Designing a minibinder against a Corynebacterium ABC transporter

The target is an ABC transporter from Corynebacterium, or possibly one domain of it.

Target sequence: MNGRIVTSDLSVGWSSDSTVLRDISLDMGVGVHCVVGPNGSGKTTLMRTLAGIIPALGGDLQVTGTVGYMSHRPGIYSQLSVEENLRQWAGILSPSDPSSFDVLIEEFRLDDIRGRSASELSQGQRQRLGLARAFLGDPDVIFIDEPTAGMDPSMKHVAHNVIESAGEHSCVVMSSHDVLEVSGIATDIVHISASAQVTQDSAANVAASQRRAIRLAVDASQSSTAMDLLAGANPSLGSSGWITVELSPEFSLSKIVAQLESNDVSIKAIDDLEVLRGYYKE

Starting binder sequence: MSVIEKILKVLRKYIDDYGEQFDWFEEKAKKSDEKNLIKVLQQLFFFVDVIDVEEEIFKEALKIYKESN

Here is the predicted structure of the unmutated complex.
């Protein structure tokens, strides 16, 4: 059975007086669907509603298949070991095979701590345990609320690989406030704007719309001239004397270089900047 | 009394703040056939996890679930 989520004009919130998001129309099949928006935008409320944990306030919602769920603060029994926690939840989530979680222990690198009391775990280790729980019973639809919070980079990589692999056969819905974190594994992006509008677009289209920027080092005596020549590319002079410009068809790298060189402005260095939704990395 | 009604009785005994939500789960269960009832039970346990109940309350609910299956 292929997991699928379909909504039509869905409204979510705690009550009709506290509707958080409305007019939500989504169609999510097999793949990794990343819900992205600022903290407090309603990502968690949307996820809980889609998972059938809280009622929709309006509209239509259909979810096909069995469901796995990881909250942003997963319930972990501090008195029990890592393995005992998984066994308790496997009885609920995998009733036909409640002992079959050894693969998850391996995938989430829990072997060396499987006998350790959950009270002794770091936040990142708790997140790994909670994430492993979301996969119990091999669900058709998997909801994961900010799965990598508190993880170091190597464990984020492990988590992302497992999520991406699950998206080959399951409908995975994960949340993040960081588009860069999810851009490499997402099939599509479900974006919650600051004005509470919810849109769905393929990750490829989102990537294609990203702006590119570069920065250029020129002689300090020429920086005013360079700024004037690049005025159409939104130039800005940085703290180190570098000029940042936005690339466009009218201001491609080759055209920028040609413009500056034809006016005897010497370019000492060029850095390619990664720009995501209007932010610069320096 | 159905499994979910027994679990909800335990939850209502110890938790005052979520009566409307428990009513909603009770209605879902009454509208569900036997195989969909397991899905509703799993959703109820996800909700119990979300509201972070005391471990002893969760264990009591889980015991009822296990005794019925």
């Amino acid at each position: 059975m292929n997991g699928r989520i379909v909504t039509s004009d869905l409204s979510v919130g705690w009550s009709s007086d506290s509707t958080v998001l409305r007019d939500i129309s989504l169609d999510m099949g097999v793949g990794v669907h990343c819900v992205v928006g600022p903290n407090g935008s309603g990502k968690t409320t949307l996820m809980r509603t889609l998972a059938g944990i809280i009622p929709a306030l309006g509209g239509d919602l259909q979810v096909t298949g069995t469901v796995g769920y990881m909250s942003h603060r997963p319930g972990i029994y501090s008195q029990l070991s890592v393995e005992e926690n998984l066994r308790q939840w496997a009885g609920i989530l995998s009733p036909s095979d409640p002992s079959s979680f050894d693969v998850l222990i391996e995938e989430f690198r829990l072997d060396d701590i499987r006998g350790r009391s959950a009270s002794e775990l770091s936040q990142g280790q708790r997140q790994r345990l909670g994430l492993a729980r979301a996969f119990l019973g091999d669900p058709d639809v998997i909801f994961i609320d900010e799965p990598t919070a508190g993880m170091d980079p190597s464990m984020k990589h492990v988590a992302h690989n497992v999520i991406e692999s699950a998206g080959e056969h399951s409908c995975v819905v994960m949340s993040s406030h960081d588009v860069l974190e999810v851009s490499g594994i997402a099939t599509d992006i479900v974006h919650i704007s600051a004005s509470a509008q919810v849109t769905q677009d393929s990750a490829a289209n989102v990537a294609a719309s990203q702006r590119r920027a570069i920065r250029l080092a020129v002689d300090a005596s020429q920086s005013s001239t360079a700024m004037d020549l690049l005025a159409g590319a939104n130039p800005s002079l940085g703290s180190s004397g570098w000029i940042t410009v936005e690339l466009s068809p009218e201001f491609s790298l080759s055209k920028i270089v040609a413009q500056l060189e034809s006016n005897d402005v010497s370019i000492k260095a060029i850095d390619d900047l990664e720009v995501l939704r209007g932010y610069y990395k320096e | 009394m159905s499994v979910i009604e027994k679990i909800l009785k335990v939850l209502r005994k110890y938790i005052d703040d979520y009566g409307e939500q428990f009513d909603w789960f009770e209605e879902k269960a009454k509208k569900s056939d036997e195989k969909n009832l397991i899905k509703v039970l799993q959703q109820l346990f996800f909700f119990v996890d979300v509201i972070d109940v005391e471990e002893e309350i969760f264990k009591e609910a889980l015991k009822i679930y296990k005794e019925s299956n």

All structures and binding effects described here are computed predictions that experiments have yet to confirm.

1. What happens when the starting binder receives F25Y, E55L and Y65F? Result: The candidate is predicted to improve binding and becomes the current lead. In binder helix 2, F25 packs against target I53, whereas Y25 hydrogen-bonds to that residue's backbone. In helix 4, L55 gives up the glutamate's hydrogen bonds to target S78, keeps its contact with Y77 and adds packing against Q79 and L80. F65 rests on target I92 as the tyrosine did. A nonpolar side chain plausibly suits the patch around target Y77 and L80, though the three mutations share the credit.

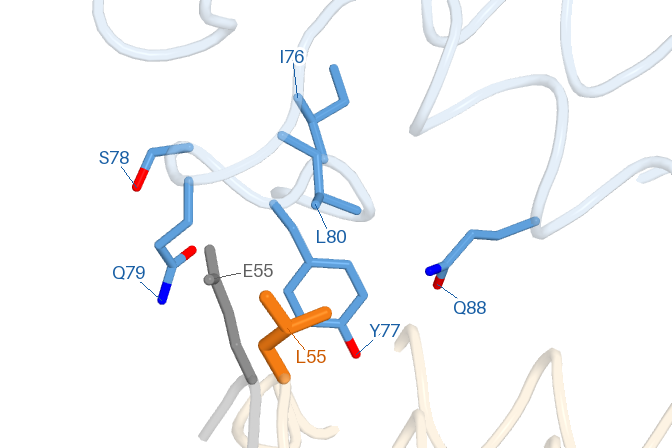
E55L, with the old side chain in gray, the new one in orange and target residues, including Y77, S78, Q79 and L80, in blue. Here and below, any dashes link polar atoms that lie close in one sampled model; some don't hold up in repeat predictions, and the text doesn't count them.

2. How does the current lead respond to Y18W and V53L? Result: Predicted binding is greatly impaired, so neither mutation is kept. Both lie in binder loops. Y18 leans on target W14, but the larger tryptophan finds no stable partner. Binder V53 makes a backbone hydrogen bond with target Y77, which L53 only grazes. The binder also shifts on the target, suggesting that one or both loop residues help position it.

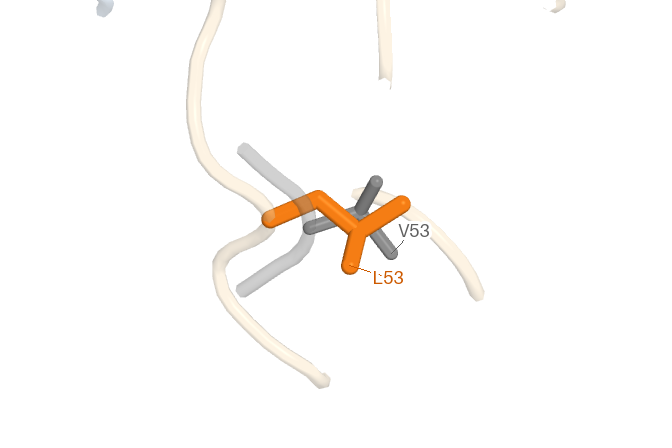
V53L, with no target residue near enough to be drawn.

3. What do S2N and Q43N do? Result: The pair is predicted to impair binding and is dropped. Binder position 2 has no lasting target contact with either side chain. Q43, in helix 3, hydrogen-bonds to the backbone of target A51 and packs against G52, while N43 merely brushes that stretch. Asparagine offers the same amide on a side chain one carbon shorter, so lost reach is a likely explanation.

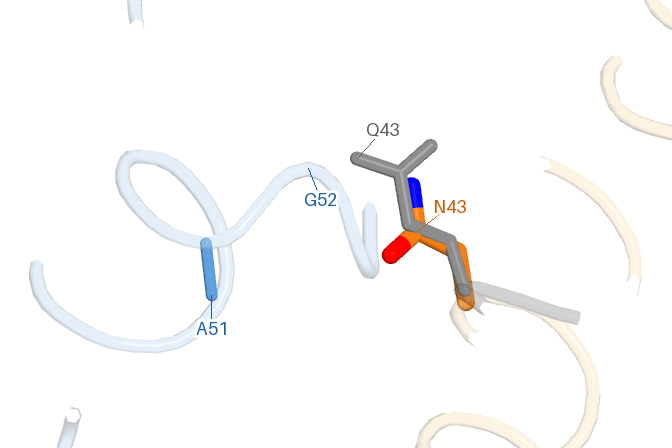
Q43N beside target A51 and G52.

4. How does a candidate with F47L, V50T and F58H fare? Result: A large impairment of binding is predicted, and the current lead stays. In binder helix 3, L47 keeps target I53 but loses I54, and T50 meets target R48 much as valine does. In helix 4, F58 nestles against target Y77, Q88, W89 and I92. Histidine gains a hydrogen bond to Y77 but leaves the others, so its smaller, more polar ring may cover this largely nonpolar site poorly.

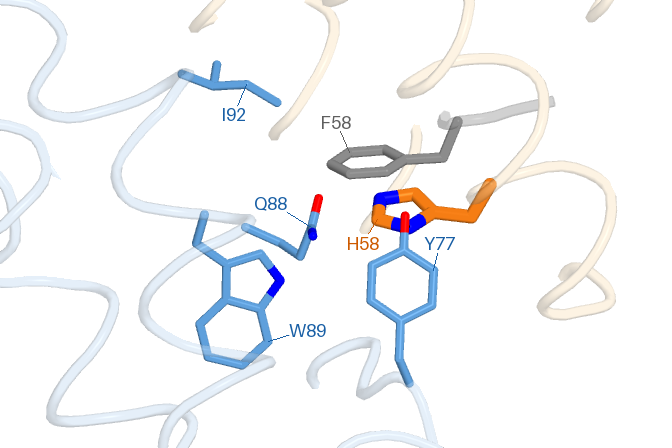
F58H with target Y77, Q88, W89 and I92.

5. What is the effect of V50I and N69Q? Result: Binding is predicted to improve, and this candidate takes over as the current lead. Binder V50 packs against target R48 alone, while isoleucine, one carbon larger, also reaches I53 and Y69. At the binder's C terminus, N69 has no stable contact and Q69 only skims target P95. Fuller packing at position 50 is the likelier source of the gain, although neither mutation is tested alone.

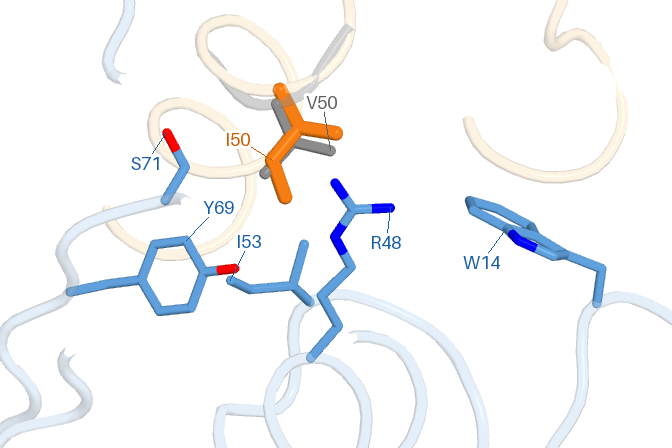
V50I among target W14, R48, I53, Y69 and S71.

6. What follows from Q43V, D52E and L55I? Result: These mutations are predicted to impair binding severely and are discarded. No reliable binding pose emerges, so the new contacts are unknown. Valine cannot supply the side-chain hydrogen bond from binder Q43 to target A51, and isoleucine branches differently from L55, which fits against target Y77, Q79 and L80. Binder D52 has no steady target partner to lose.

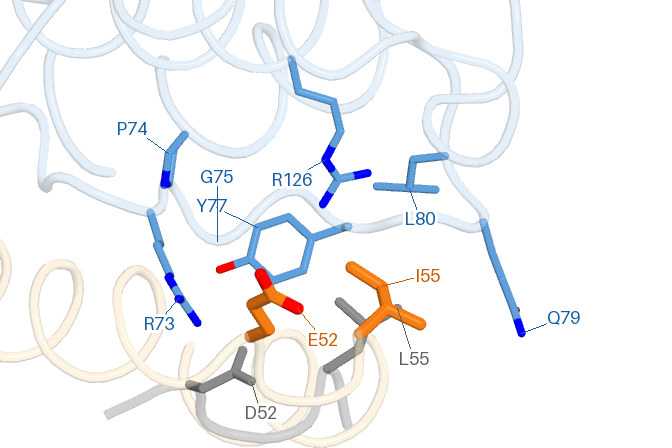
L55I and D52E, with target residues including R73, Y77, Q79 and L80.

7. How do K39T, F46Y and F58I compare with the current lead? Result: They impair predicted binding and are not carried forward. In binder helix 3, T39 loses the lysine's hydrogen bond to the backbone of target G65. F46 sits among target I53, V67, G68, Y69, W89 and L93; tyrosine adds a hydrogen bond to the Y69 backbone but lets go of V67 and W89. Binder I58 retains only target Y77. The new polar contact apparently cannot offset the combined losses.

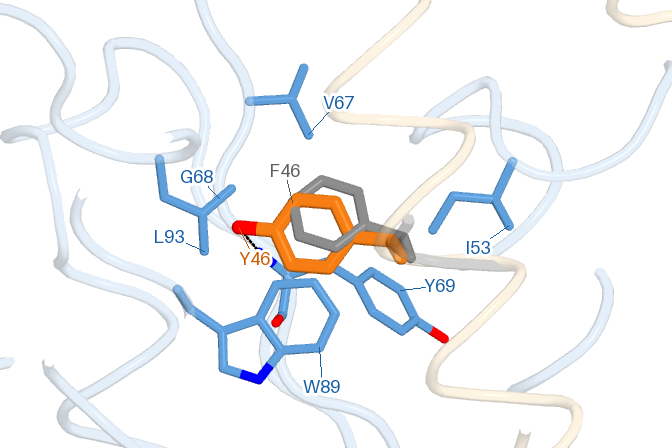
F46Y amid target I53, V67, G68, Y69, W89 and L93.

8. What if the binder carries E54V and F58Y? Result: The prediction is for greatly impaired binding, leaving the current lead in place. Binder loop residue E54 only grazes target Y77, and valine has no stable contact. Y58 loses the phenylalanine's packing and just brushes target W89, while binder F46 and D49 also lose their contact with W89. The added hydroxyl may be hard to accommodate here, with effects that spread along the interface.

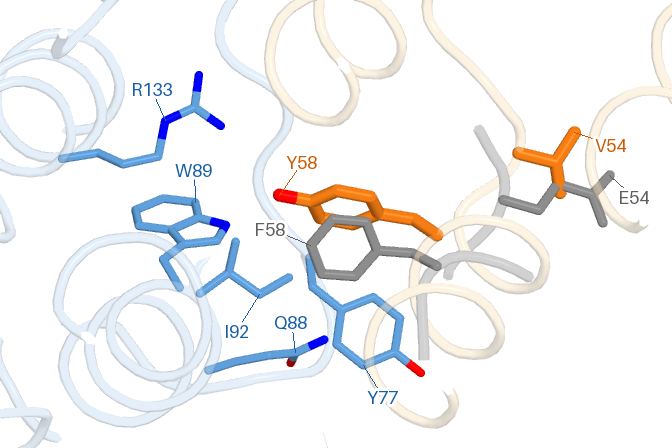
F58Y and E54V near target Y77, Q88, W89, I92 and R133.

9. What comes of Y25Q and F45L? Result: The candidate is expected to impair binding sharply and is set aside. Binder Q25 keeps the hydrogen bond to the target I53 backbone and adds another to G52. In helix 3, F45 packs against target W89 and I92, whereas leucine touches L93 instead. Binder K39 also loses its bond to target G65. Losing aromatic surface may cost more than the extra hydrogen bond returns.

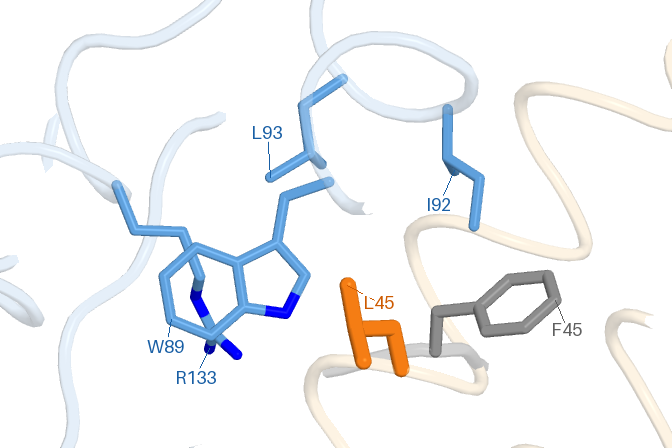
F45L with target W89, I92, L93 and R133.

10. How does the design respond to Y25R, K28E and L55E? Result: Predicted binding is strongly impaired, and all three are rejected. The complex cannot be modelled with confidence. In the current lead, binder Y25 and K28 hydrogen-bond to the backbone of target I53 and G52, respectively. Glutamate cannot donate a hydrogen bond as lysine does, and at position 55 it returns a charge to the patch by target L80. Either could contribute, as could the arginine.

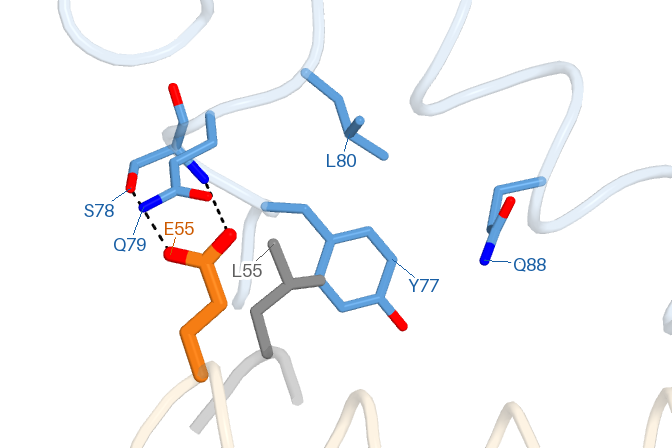
L55E beside target Y77, S78, Q79, L80 and Q88.

11. What do F47M and F65N change? Result: A major impairment of binding is predicted, so the current lead is unchanged. Binder F47 packs against target I53, and F65 against target I92. The candidate has no dependable pose to inspect, but a flexible methionine and a small polar asparagine may be poor substitutes for rings lying on these nonpolar side chains.

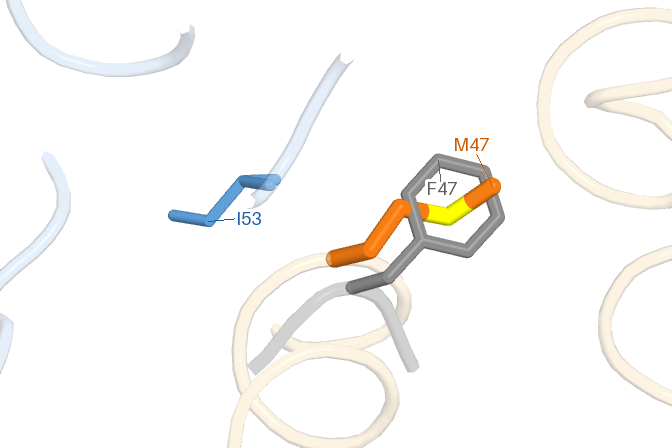
F47M next to target I53.

12. What happens with K28Y, F45L and D52E? Result: This combination is also predicted to impair binding greatly and is not kept. Its placement on the target is uncertain. It replaces the binder lysine that bonds to target G52 and the ring that covers target W89 and I92, while D52 has no lasting contact. F45L and D52E each appear in an earlier impaired candidate, but always with other mutations, so the cause remains open.

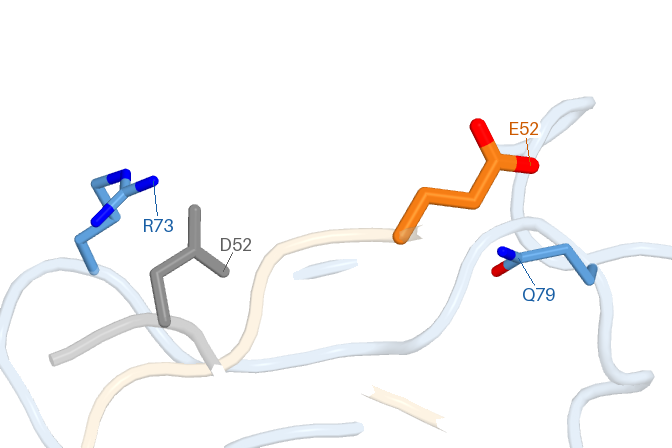
D52E near target R73 and Q79, with the candidate laid onto the earlier design's pose.

13. How do Q43Y and F46M perform together? Result: They are predicted to impair binding heavily, and the current lead stands. No trustworthy pose is found. Tyrosine may be too bulky where binder Q43 fits against target A51 and G52, and methionine lacks the flat ring that F46 sets among target I53, Y69, W89 and L93.

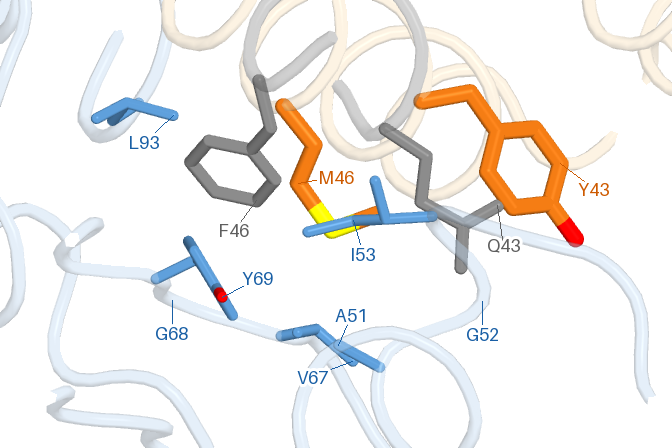
F46M and Q43Y, with target residues including A51, G52, I53, Y69 and L93.

14. What is the outcome of K39E, Q42N and F58Y? Result: Binding is predicted to be much impaired, and the candidate is dropped. Binder E39 loses the bond to target G65 and only skims T66 and V67. In helix 3, Q42 hydrogen-bonds to the backbone of target I92, whereas N42 bonds to that of V67; both pack against L93. Binder Y58 keeps only target Y77, and F45 and F46 lose target W89. Poorer coverage of that tryptophan, seen in both F58Y candidates, may be part of the cost.

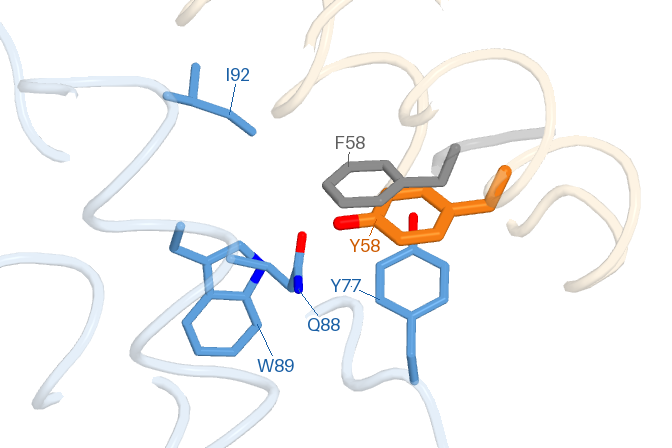
F58Y among target Y77, Q88, W89 and I92.

15. What do Y25F, F46R and I50V do to the current lead? Result: The three greatly impair predicted binding and are discarded. Again the pose is unresolved. Y25F and I50V restore starting residues, removing the hydroxyl that can bond to target I53 and trimming the side chain that reaches target Y69. F46R is the most drastic change chemically, placing a charge at a mostly nonpolar site, which makes it the likeliest cause.

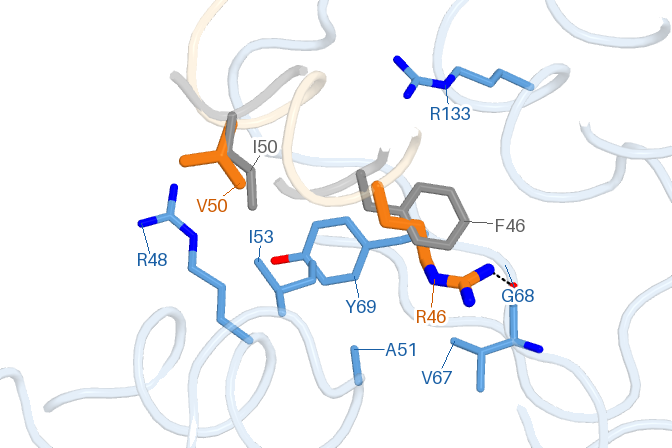
F46R and I50V, with target residues including R48, I53, Y69 and R133.

16. How does a candidate with I50F, E54D and F65Y fare? Result: It is predicted to impair binding and is not adopted. Despite its size, binder F50 touches only target R48, losing the isoleucine's contacts with I53 and Y69. Binder D54 grazes target Y77 as glutamate does, and Y65 keeps its packing on target I92 while adding a hydrogen bond to that residue's backbone. The loss at position 50 suggests that shape matters more there than bulk.

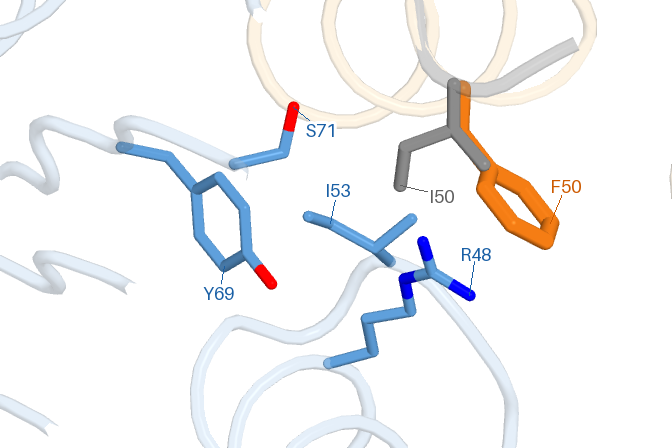
I50F beside target R48, I53, Y69 and S71.

The best design overall is candidate 5, which carries F25Y, V50I, E55L, Y65F and N69Q. Its predicted binding is greatly improved over the starting binder's, and its interface is modelled with confidence.

Final binder sequence: MSVIEKILKVLRKYIDDYGEQFDWYEEKAKKSDEKNLIKVLQQLFFFVDIIDVELEIFKEALKIFKESQ

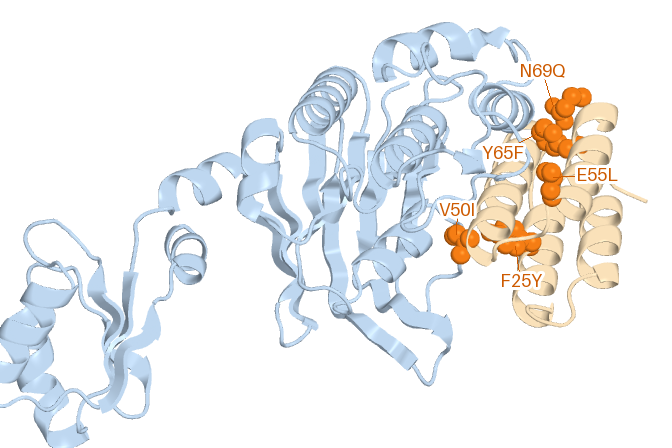
The final complex, with the target in pale blue, the binder in pale orange and side chains that differ from the start as orange spheres.

What does this target want from a binder? The predictions favor nonpolar packing on two neighboring regions. Around target I53 and Y69, they favor aromatic rings at binder W24, F46 and F47, with isoleucine at position 50. Along target W89, I92 and L93, they favor phenylalanine at binder positions 45, 46, 58 and 65, supported by L62. Leucine at binder position 55 extends this coverage to target Y77, Q79 and L80.

The favored polar residues are long enough to reach the target's backbone: binder Y25 to I53, K28 to G52, K39 to G65, Q42 to I92 and Q43 to A51. Binder D49, never varied, forms a salt bridge with target R133, and binder V53 holds target Y77 through a backbone hydrogen bond.

The predictions argue against shortening those polar side chains, reversing the lysines' charge, putting charge at binder position 46, replacing F58 or trading broad packing for an extra hydrogen bond. Because every candidate combines mutations, each single-position preference remains an inference.